User: The target is a DUF397 domain-containing protein from Thermomonosporaceae: MSQQFQFQTSRACSEGCGGCCVEVATNLAATSGLVALRDSKTGIVNTFTAAEWRDFIAGAKAGQFDI

The starting design is a 79-residue minibinder: SSEREERAIGIALAMARNFLGPVREGRRSPEEVVRIVATQFRKLLRMVIGDPEQEALIERLVPEAVRRIRRILREAAAS

Predicted structure:
Amino acid sequence: MSQQFQFQTSRACSEGCGGCCVEVATNLAATSGLVALRDSKTGIVNTFTAAEWRDFIAGAKAGQFDI
Amino acid sequence: SSEREERAIGIALAMARNFLGPVREGRRSPEEVVRIVATQFRKLLRMVIGDPEQEALIERLVPEAVRRIRRILREAAAS
């Protein structure tokens, strides 16, 4: 049974910065333990664990992509 | 605090992990991967923090992350 990352752009990411943003997919964190990041400009995808993502969010003190 | 900064830097190390294979195999150089990860880490920090007054924090975190991932990637290239 296949599952796919569903990338979302940040609410703060806007305007024509020409791909200065990244997209995050948290939809598989609960089931597979994975989070993914995609660079909007290059399309390069990186994956990491949900624990690594939670640590990052705690350190950065942002709420938009909490899991 | 430095603990919170350490937690934030960890994701850059995790991003660099995605490139260990290519670096060990010589398909990407450590310096190329450092540029890729640093760019993505900076973009991610700006997106998540969202506050332009926090640029000093971002510019402190990125060089420290770069120092750590460069060391790891160079070791992988030498293995």
């Amino acid at each position: 049974m296949s599952q796919q990352f569903q990338f979302q752009t940040s609410r703060a990411c806007s305007e024509g910065c020409g791909g200065c943003c990244v997209e995050v997919a948290t939809n598989l964190a609960a089931t597979s333990g994975l989070v993914a990041l995609r660079d909007s400009k290059t399309g390069i995808v990186n994956t990491f664990t949900a624990a690594e993502w939670r640590d990052f969010i705690a350190g950065a003190k942002a709420g938009q992509f909490d899991i | 605090s430095s603990e919170r900064e350490e937690r934030a830097i960890g994701i850059a190390l995790a991003m660099a992990r995605n490139f260990l294979g290519p670096v060990r195999e010589g398909r990407r150089s450590p310096e190329e991967v450092v540029r890729i990860v640093a760019t993505q880490f900076r973009k991610l920090l700006r997106m998540v923090i969202g506050d332009p007054e926090q640029e000093a924090l971002i510019e402190r975190l990125v060089p420290e992350a770069v120092r750590r991932i460069r060391r790891i990637l160079r070791e992988a290239a030498a293995s």

Where do they meet?

Model: The binder's first two helices cover a hydrophobic patch formed by target Val22, Leu37, Phe48, Trp53 and Phe56. Around it, the target offers polar partners, including Asp39, Asn46 and Thr47 on strands and Glu52 on a helix. All structures here are modeled, and the effects on binding are estimates that no experiment has tested.

User: What does mutating binder Ile11 to Val do?

Model: Ile11, on helix 1, rests against target Phe48, Trp53 and Phe56. The variant is predicted to bind more weakly, so the starting sequence remains the working design. No reliable bound arrangement emerges, but valine is one carbon smaller and probably fills this aromatic patch less well.

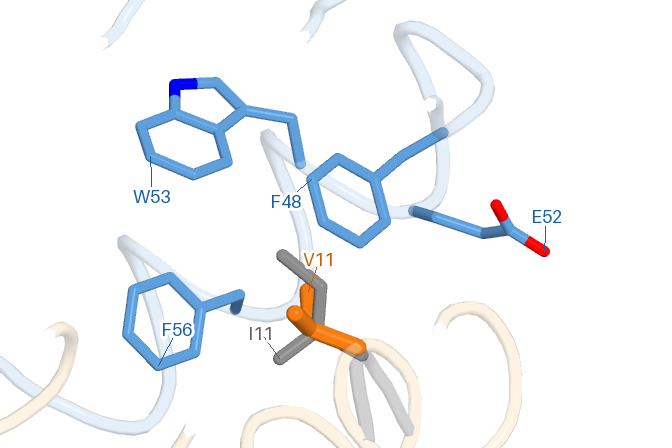
Binder Ile11 to Val, with the old side chain gray, the new one orange, and target Phe48, Glu52, Trp53 and Phe56 blue. The close-ups each come from a single predicted structure, whose polar contacts are dashed; some don't hold up in repeat predictions, and the text doesn't count them.

User: What about Ile11 to Tyr with Ala8 to Leu?

Model: Binder Ala8, a turn from Ile11 and its aromatic contacts, only grazes target Phe56 and Gly59. Predicted binding is greatly reduced, and the pair is dropped. The binder's placement is uncertain. Larger side chains may crowd the interface, though neither mutation can be blamed separately.

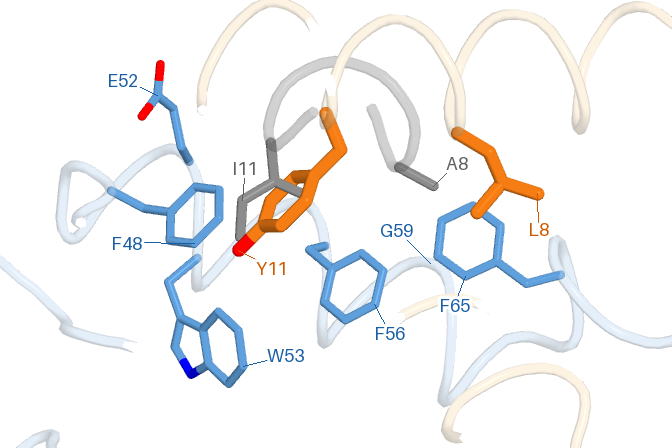
Binder Ile11 to Tyr and Ala8 to Leu, near target Phe48, Trp53, Phe56 and Gly59.

User: And Arg7 to Ile with Met15 to Gln?

Model: On helix 1, Arg7 touches target Asp55, and Met15 touches target Leu37 and Asn46. Predicted binding is essentially unchanged, and neither mutation is kept. Ile7 still meets Asp55, while Gln15 retains Asn46 and trades Leu37 for target Phe48. Small gains and losses elsewhere on the helix may balance out.

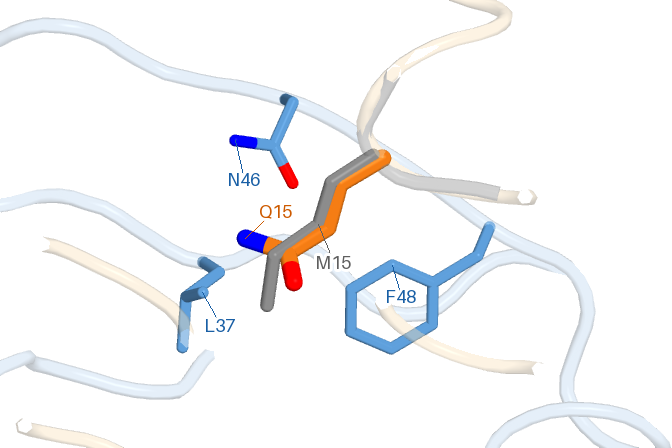
Binder Met15 to Gln, beside target Leu37, Asn46 and Phe48.

User: On helix 2, Gln40 hydrogen-bonds to target Asn46. How does Gln40 to Met fare?

Model: It is predicted to bind more tightly and joins the working design. Met40 gives up the hydrogen bond but lies against target Leu37, Arg38, Asp39 and Ile44. A flexible, nonpolar chain covering these strands seems to be worth more than the polar link.

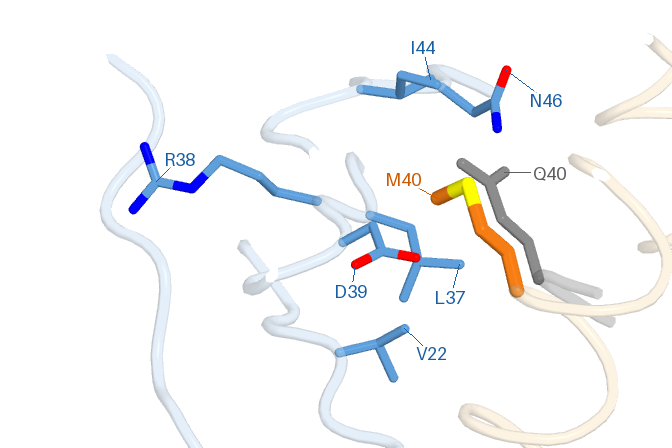
Binder Gln40 to Met, among target Leu37, Arg38, Asp39, Ile44 and Asn46.

User: What happens with Met47 to Gln?

Model: Met47, late in helix 2, contacts target Ser10, Val22, Val24 and Phe65. The variant comes out about level in the prediction, so methionine stays. Gln47 touches target Cys21 and Val22 and hydrogen-bonds to the Val22 backbone, which may just compensate for the lost hydrophobic contact.

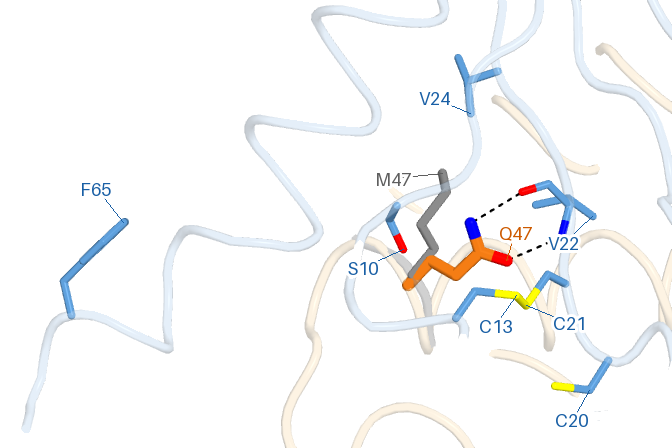
Binder Met47 to Gln, near target Ser10, Cys21, Val22 and Phe65.

User: How about Ala8 to Met with Ile69 to Val?

Model: Binder Ala8 now touches target Gly59, while Ile69, on helix 3, has no consistent target contact. Predicted binding is improved, and both are carried forward. Met8 reaches across target Phe56, Gly59 and Ala60, and binder Arg4 gains a hydrogen bond to the Gly59 backbone. Val69 still has no lasting partner, so the added coverage at position 8 is the likelier cause, although it is not isolated.

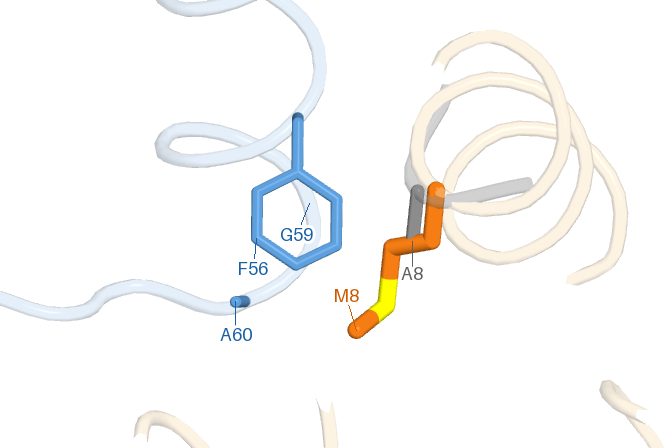
Binder Ala8 to Met, beside target Phe56, Gly59 and Ala60.

User: What about Ile11 to Leu with Asn18 to Thr?

Model: Binder Ile11 contacts target Phe48, Glu52, Trp53 and Phe56. Farther along helix 1, Asn18 touches target Asn46 and hydrogen-bonds to the backbone of target Thr47. This variant comes out behind in the prediction and is set aside. Leu11 keeps the same partners, but Thr18 only brushes the strand. The missing hydrogen bond is a plausible cause, though leucine's shape could also matter.

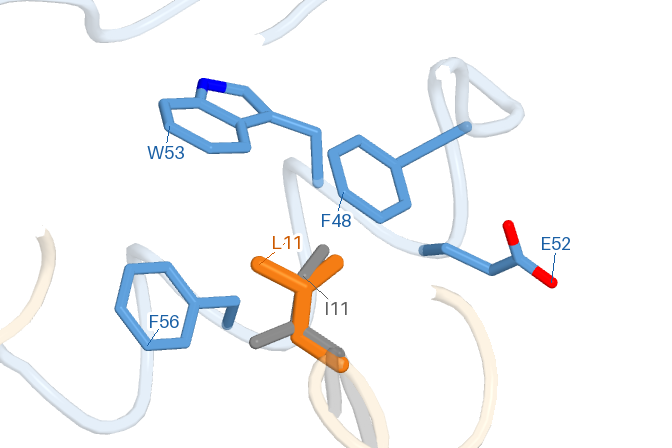
Binder Ile11 to Leu, among target Phe48, Glu52, Trp53 and Phe56.

User: And Asn18 to Leu alone, replacing that link to target Thr47?

Model: The variant is predicted to bind much more weakly, so Asn18 stays. There is no dependable model of the complex. Leucine is close to asparagine in size but its side chain cannot hydrogen-bond, suggesting that the target's backbone needs a polar partner here.

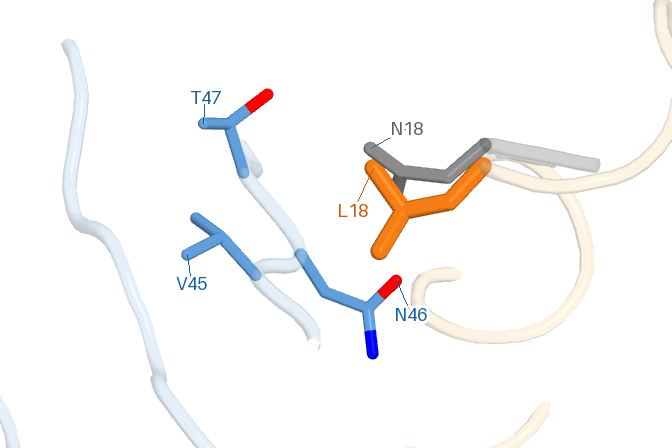
Binder Asn18 to Leu, overlaid on the earlier design's pose beside target Val45, Asn46 and Thr47.

User: What does Met47 to Gln do together with Gln54 to Lys?

Model: Binder Met47 touches target Ser10, Val22 and Phe65, while Gln54, on helix 3, makes no persistent contact. The pair comes out ahead in the prediction and enters the working design. Gln47 meets target Ser10, Cys13, Cys21 and Val22, again bonding to the Val22 backbone. Lys54 finds no regular partner. Since Gln47 alone makes little difference in the earlier design, the gain could reflect Lys54 or the intervening mutations; the contacts do not settle it.

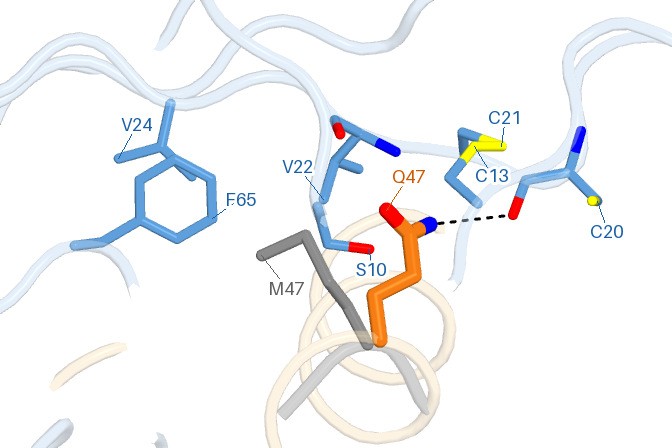
Binder Met47 to Gln, among target Ser10, Cys13, Cys21 and Val22.

User: Binder Ile11 still sits against target Phe48, Glu52, Trp53 and Phe56. What about Ile11 to Pro?

Model: Predicted binding is sharply reduced, and isoleucine is retained. Of those partners, Pro11 keeps only Phe56. Proline reaches less far and lacks the backbone amide hydrogen a helix relies on, so it probably both underfills the patch and strains helix 1.

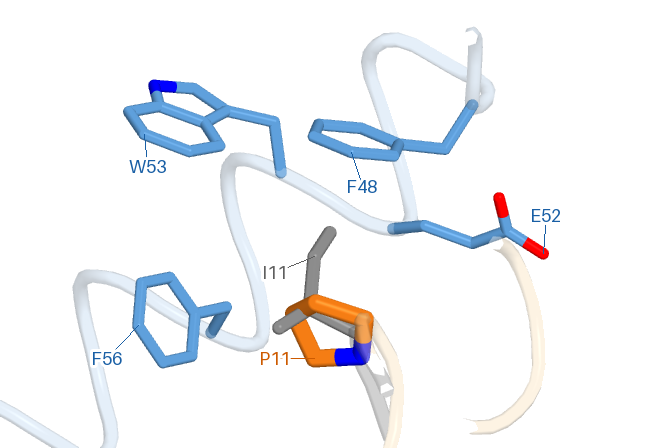
Binder Ile11 to Pro, near target Phe48, Glu52, Trp53 and Phe56.

User: How do Arg17 to Tyr and Thr39 to Asn fare together?

Model: Arg17, on helix 1, forms a salt bridge with target Glu52, and Thr39, on helix 2, skims target Asp39. The variant is predicted to bind more weakly and is not kept. Asn39 gains a hydrogen bond to Asp39, but Tyr17 has no stable contact. The new bond apparently does not make up for the lost charge pair.

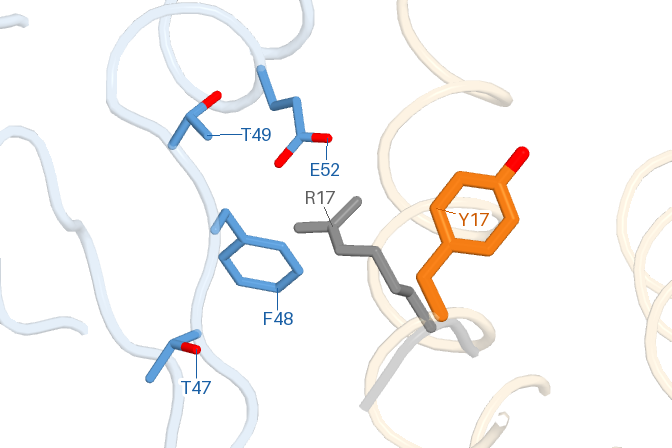
Binder Arg17 to Tyr, near target Thr47, Phe48, Thr49 and Glu52.

User: What about Ile11 to Phe with Leu44 to Phe?

Model: Both binder residues contact target Trp53 and Phe56, and Leu44, on helix 2, also meets target Val22 and Leu37. The pair comes out far behind in the prediction and is discarded. Both rings still touch the patch, with Phe11 reaching target Leu37 and Phe44 adding target Val24. The contacts alone do not explain the drop; two rigid rings may fit poorly in this shared space.

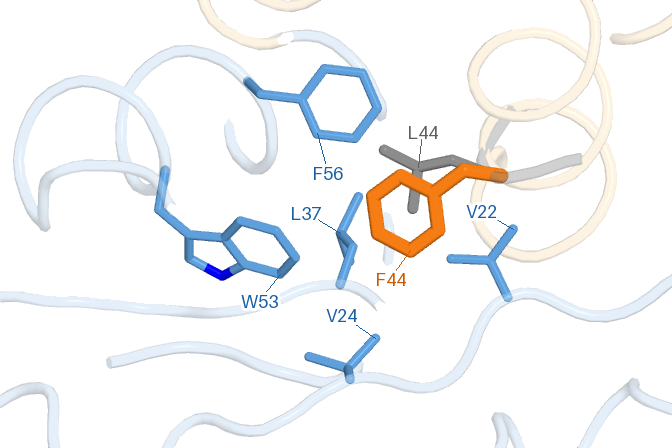
Binder Leu44 to Phe, among target Val22, Val24, Leu37, Trp53 and Phe56.

User: And Asn18 to Gln with Met40 to Arg?

Model: Binder Asn18 bonds to the target's Thr47 backbone, and binder Met40 covers target Leu37, Arg38, Asp39, Ile44 and Asn46. Predicted binding is reduced, leaving the working design as it is. Gln18 preserves the backbone bond, and both new residues hydrogen-bond to Asn46, but Arg40 loses Arg38 and Asp39. Placing a charge against Leu37 and Ile44 may cost more than the new bonds return, though glutamine's extra length could contribute.

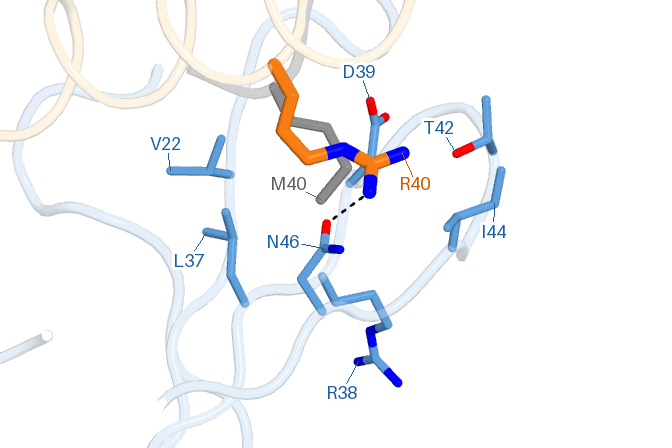
Binder Met40 to Arg, near target Leu37, Asp39, Ile44 and Asn46.

User: What does Val48 to Leu do?

Model: Val48, near the end of helix 2, touches only target Phe56 in the working design. With leucine, the binder is predicted to bind more tightly, and the mutation is kept. Leu48 reaches target Trp53 and Phe65 as well as Phe56, so its longer chain probably fills space that valine leaves open among the rings.

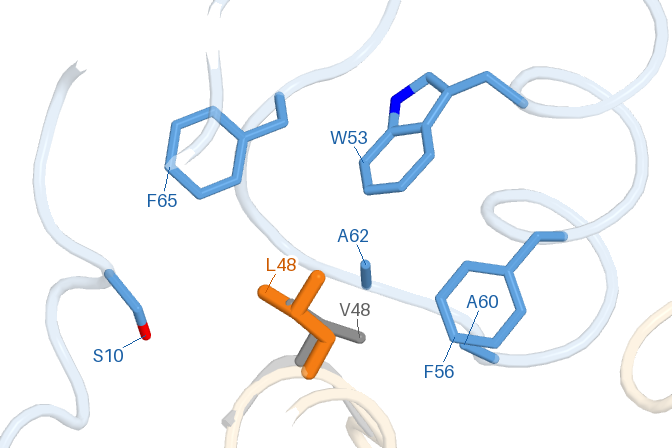
Binder Val48 to Leu, among target Trp53, Phe56 and Phe65.

User: How about Met8 to His with Asn18 to Tyr?

Model: Binder Met8 lies over target Phe56, Gly59 and Ala60, and binder Asn18 engages target Asn46 and Thr47. Predicted binding is greatly reduced, so neither mutation is adopted. The binder cannot be placed with confidence. Histidine may suit the nonpolar surface poorly, and tyrosine may be too large to reproduce the backbone bond, but their effects cannot be separated.

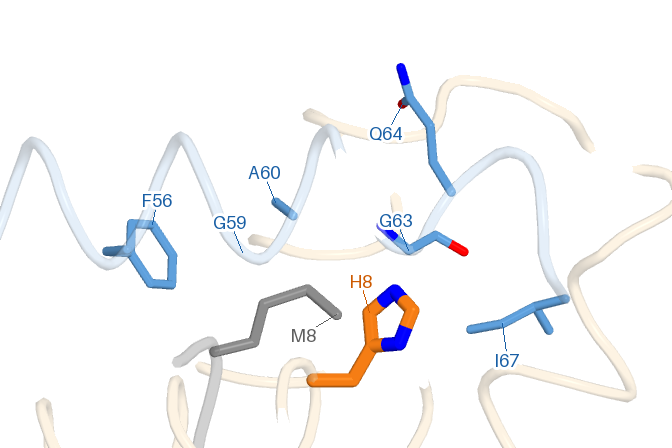
Binder Met8 to His, beside target Phe56, Gly59 and Ala60.

User: What does Asn18 to Leu do in this working design, where Asn18 still meets target Asn46 and Thr47?

Model: It again comes out far behind in the prediction and is dropped, with no trustworthy bound structure. The mutations gained in between apparently cannot replace what asparagine supplies, most likely its backbone hydrogen bond.

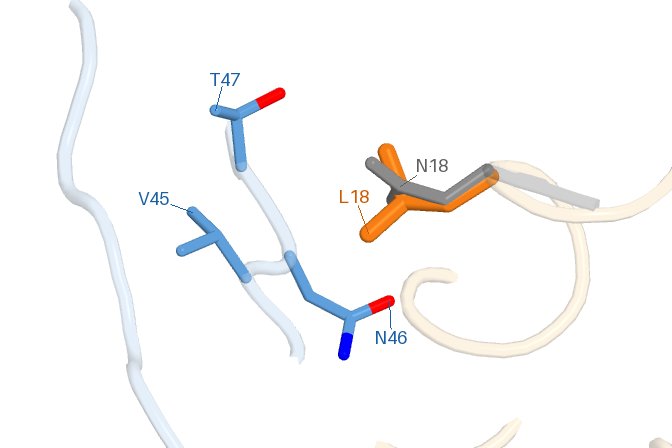
Binder Asn18 to Leu, superimposed on the earlier design's pose near target Val45, Asn46 and Thr47.

User: Which design is best overall?

Model: It combines Ala8 to Met, Gln40 to Met, Met47 to Gln, Val48 to Leu, Gln54 to Lys and Ile69 to Val. It is predicted to bind far more tightly than the start, with a confidently modeled interface.

Its sequence is: SSEREERMIGIALAMARNFLGPVREGRRSPEEVVRIVATMFRKLLRQLIGDPEKEALIERLVPEAVRRVRRILREAAAS

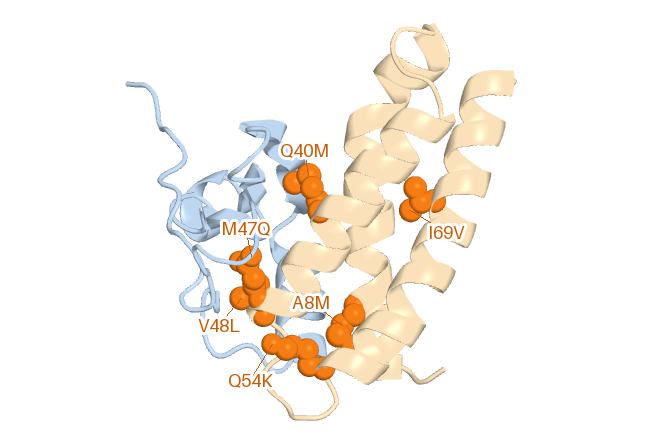
The final complex, with the target pale blue, the binder pale orange and the mutated side chains as orange spheres.

User: What does this target want from a binder?

Model: The predictions favor nonaromatic, hydrophobic side chains against the target's aromatic patch: binder Ile11, Leu44 and Leu48, with Met8 alongside and Met40 over the neighboring strands. Fit appears to matter, since leucine beats valine at position 48 and isoleucine beats it at 11.

At the rim, they favor well-placed polar groups, above all binder Asn18 against the target's Thr47 backbone. Binder Arg17 pairs with target Glu52, and binder Lys43, never varied, pairs with target Asp39. Position 47 accepts methionine or glutamine, the latter bonding in the final model to target Ser10 and the backbone of target Cys20.

They disfavor shrinking position 11 or putting proline there, and making position 18 nonpolar. Less directly, the paired mutations argue against aromatic rings at binder positions 11 and 44, a charge at 40, and giving up the salt bridge at 17.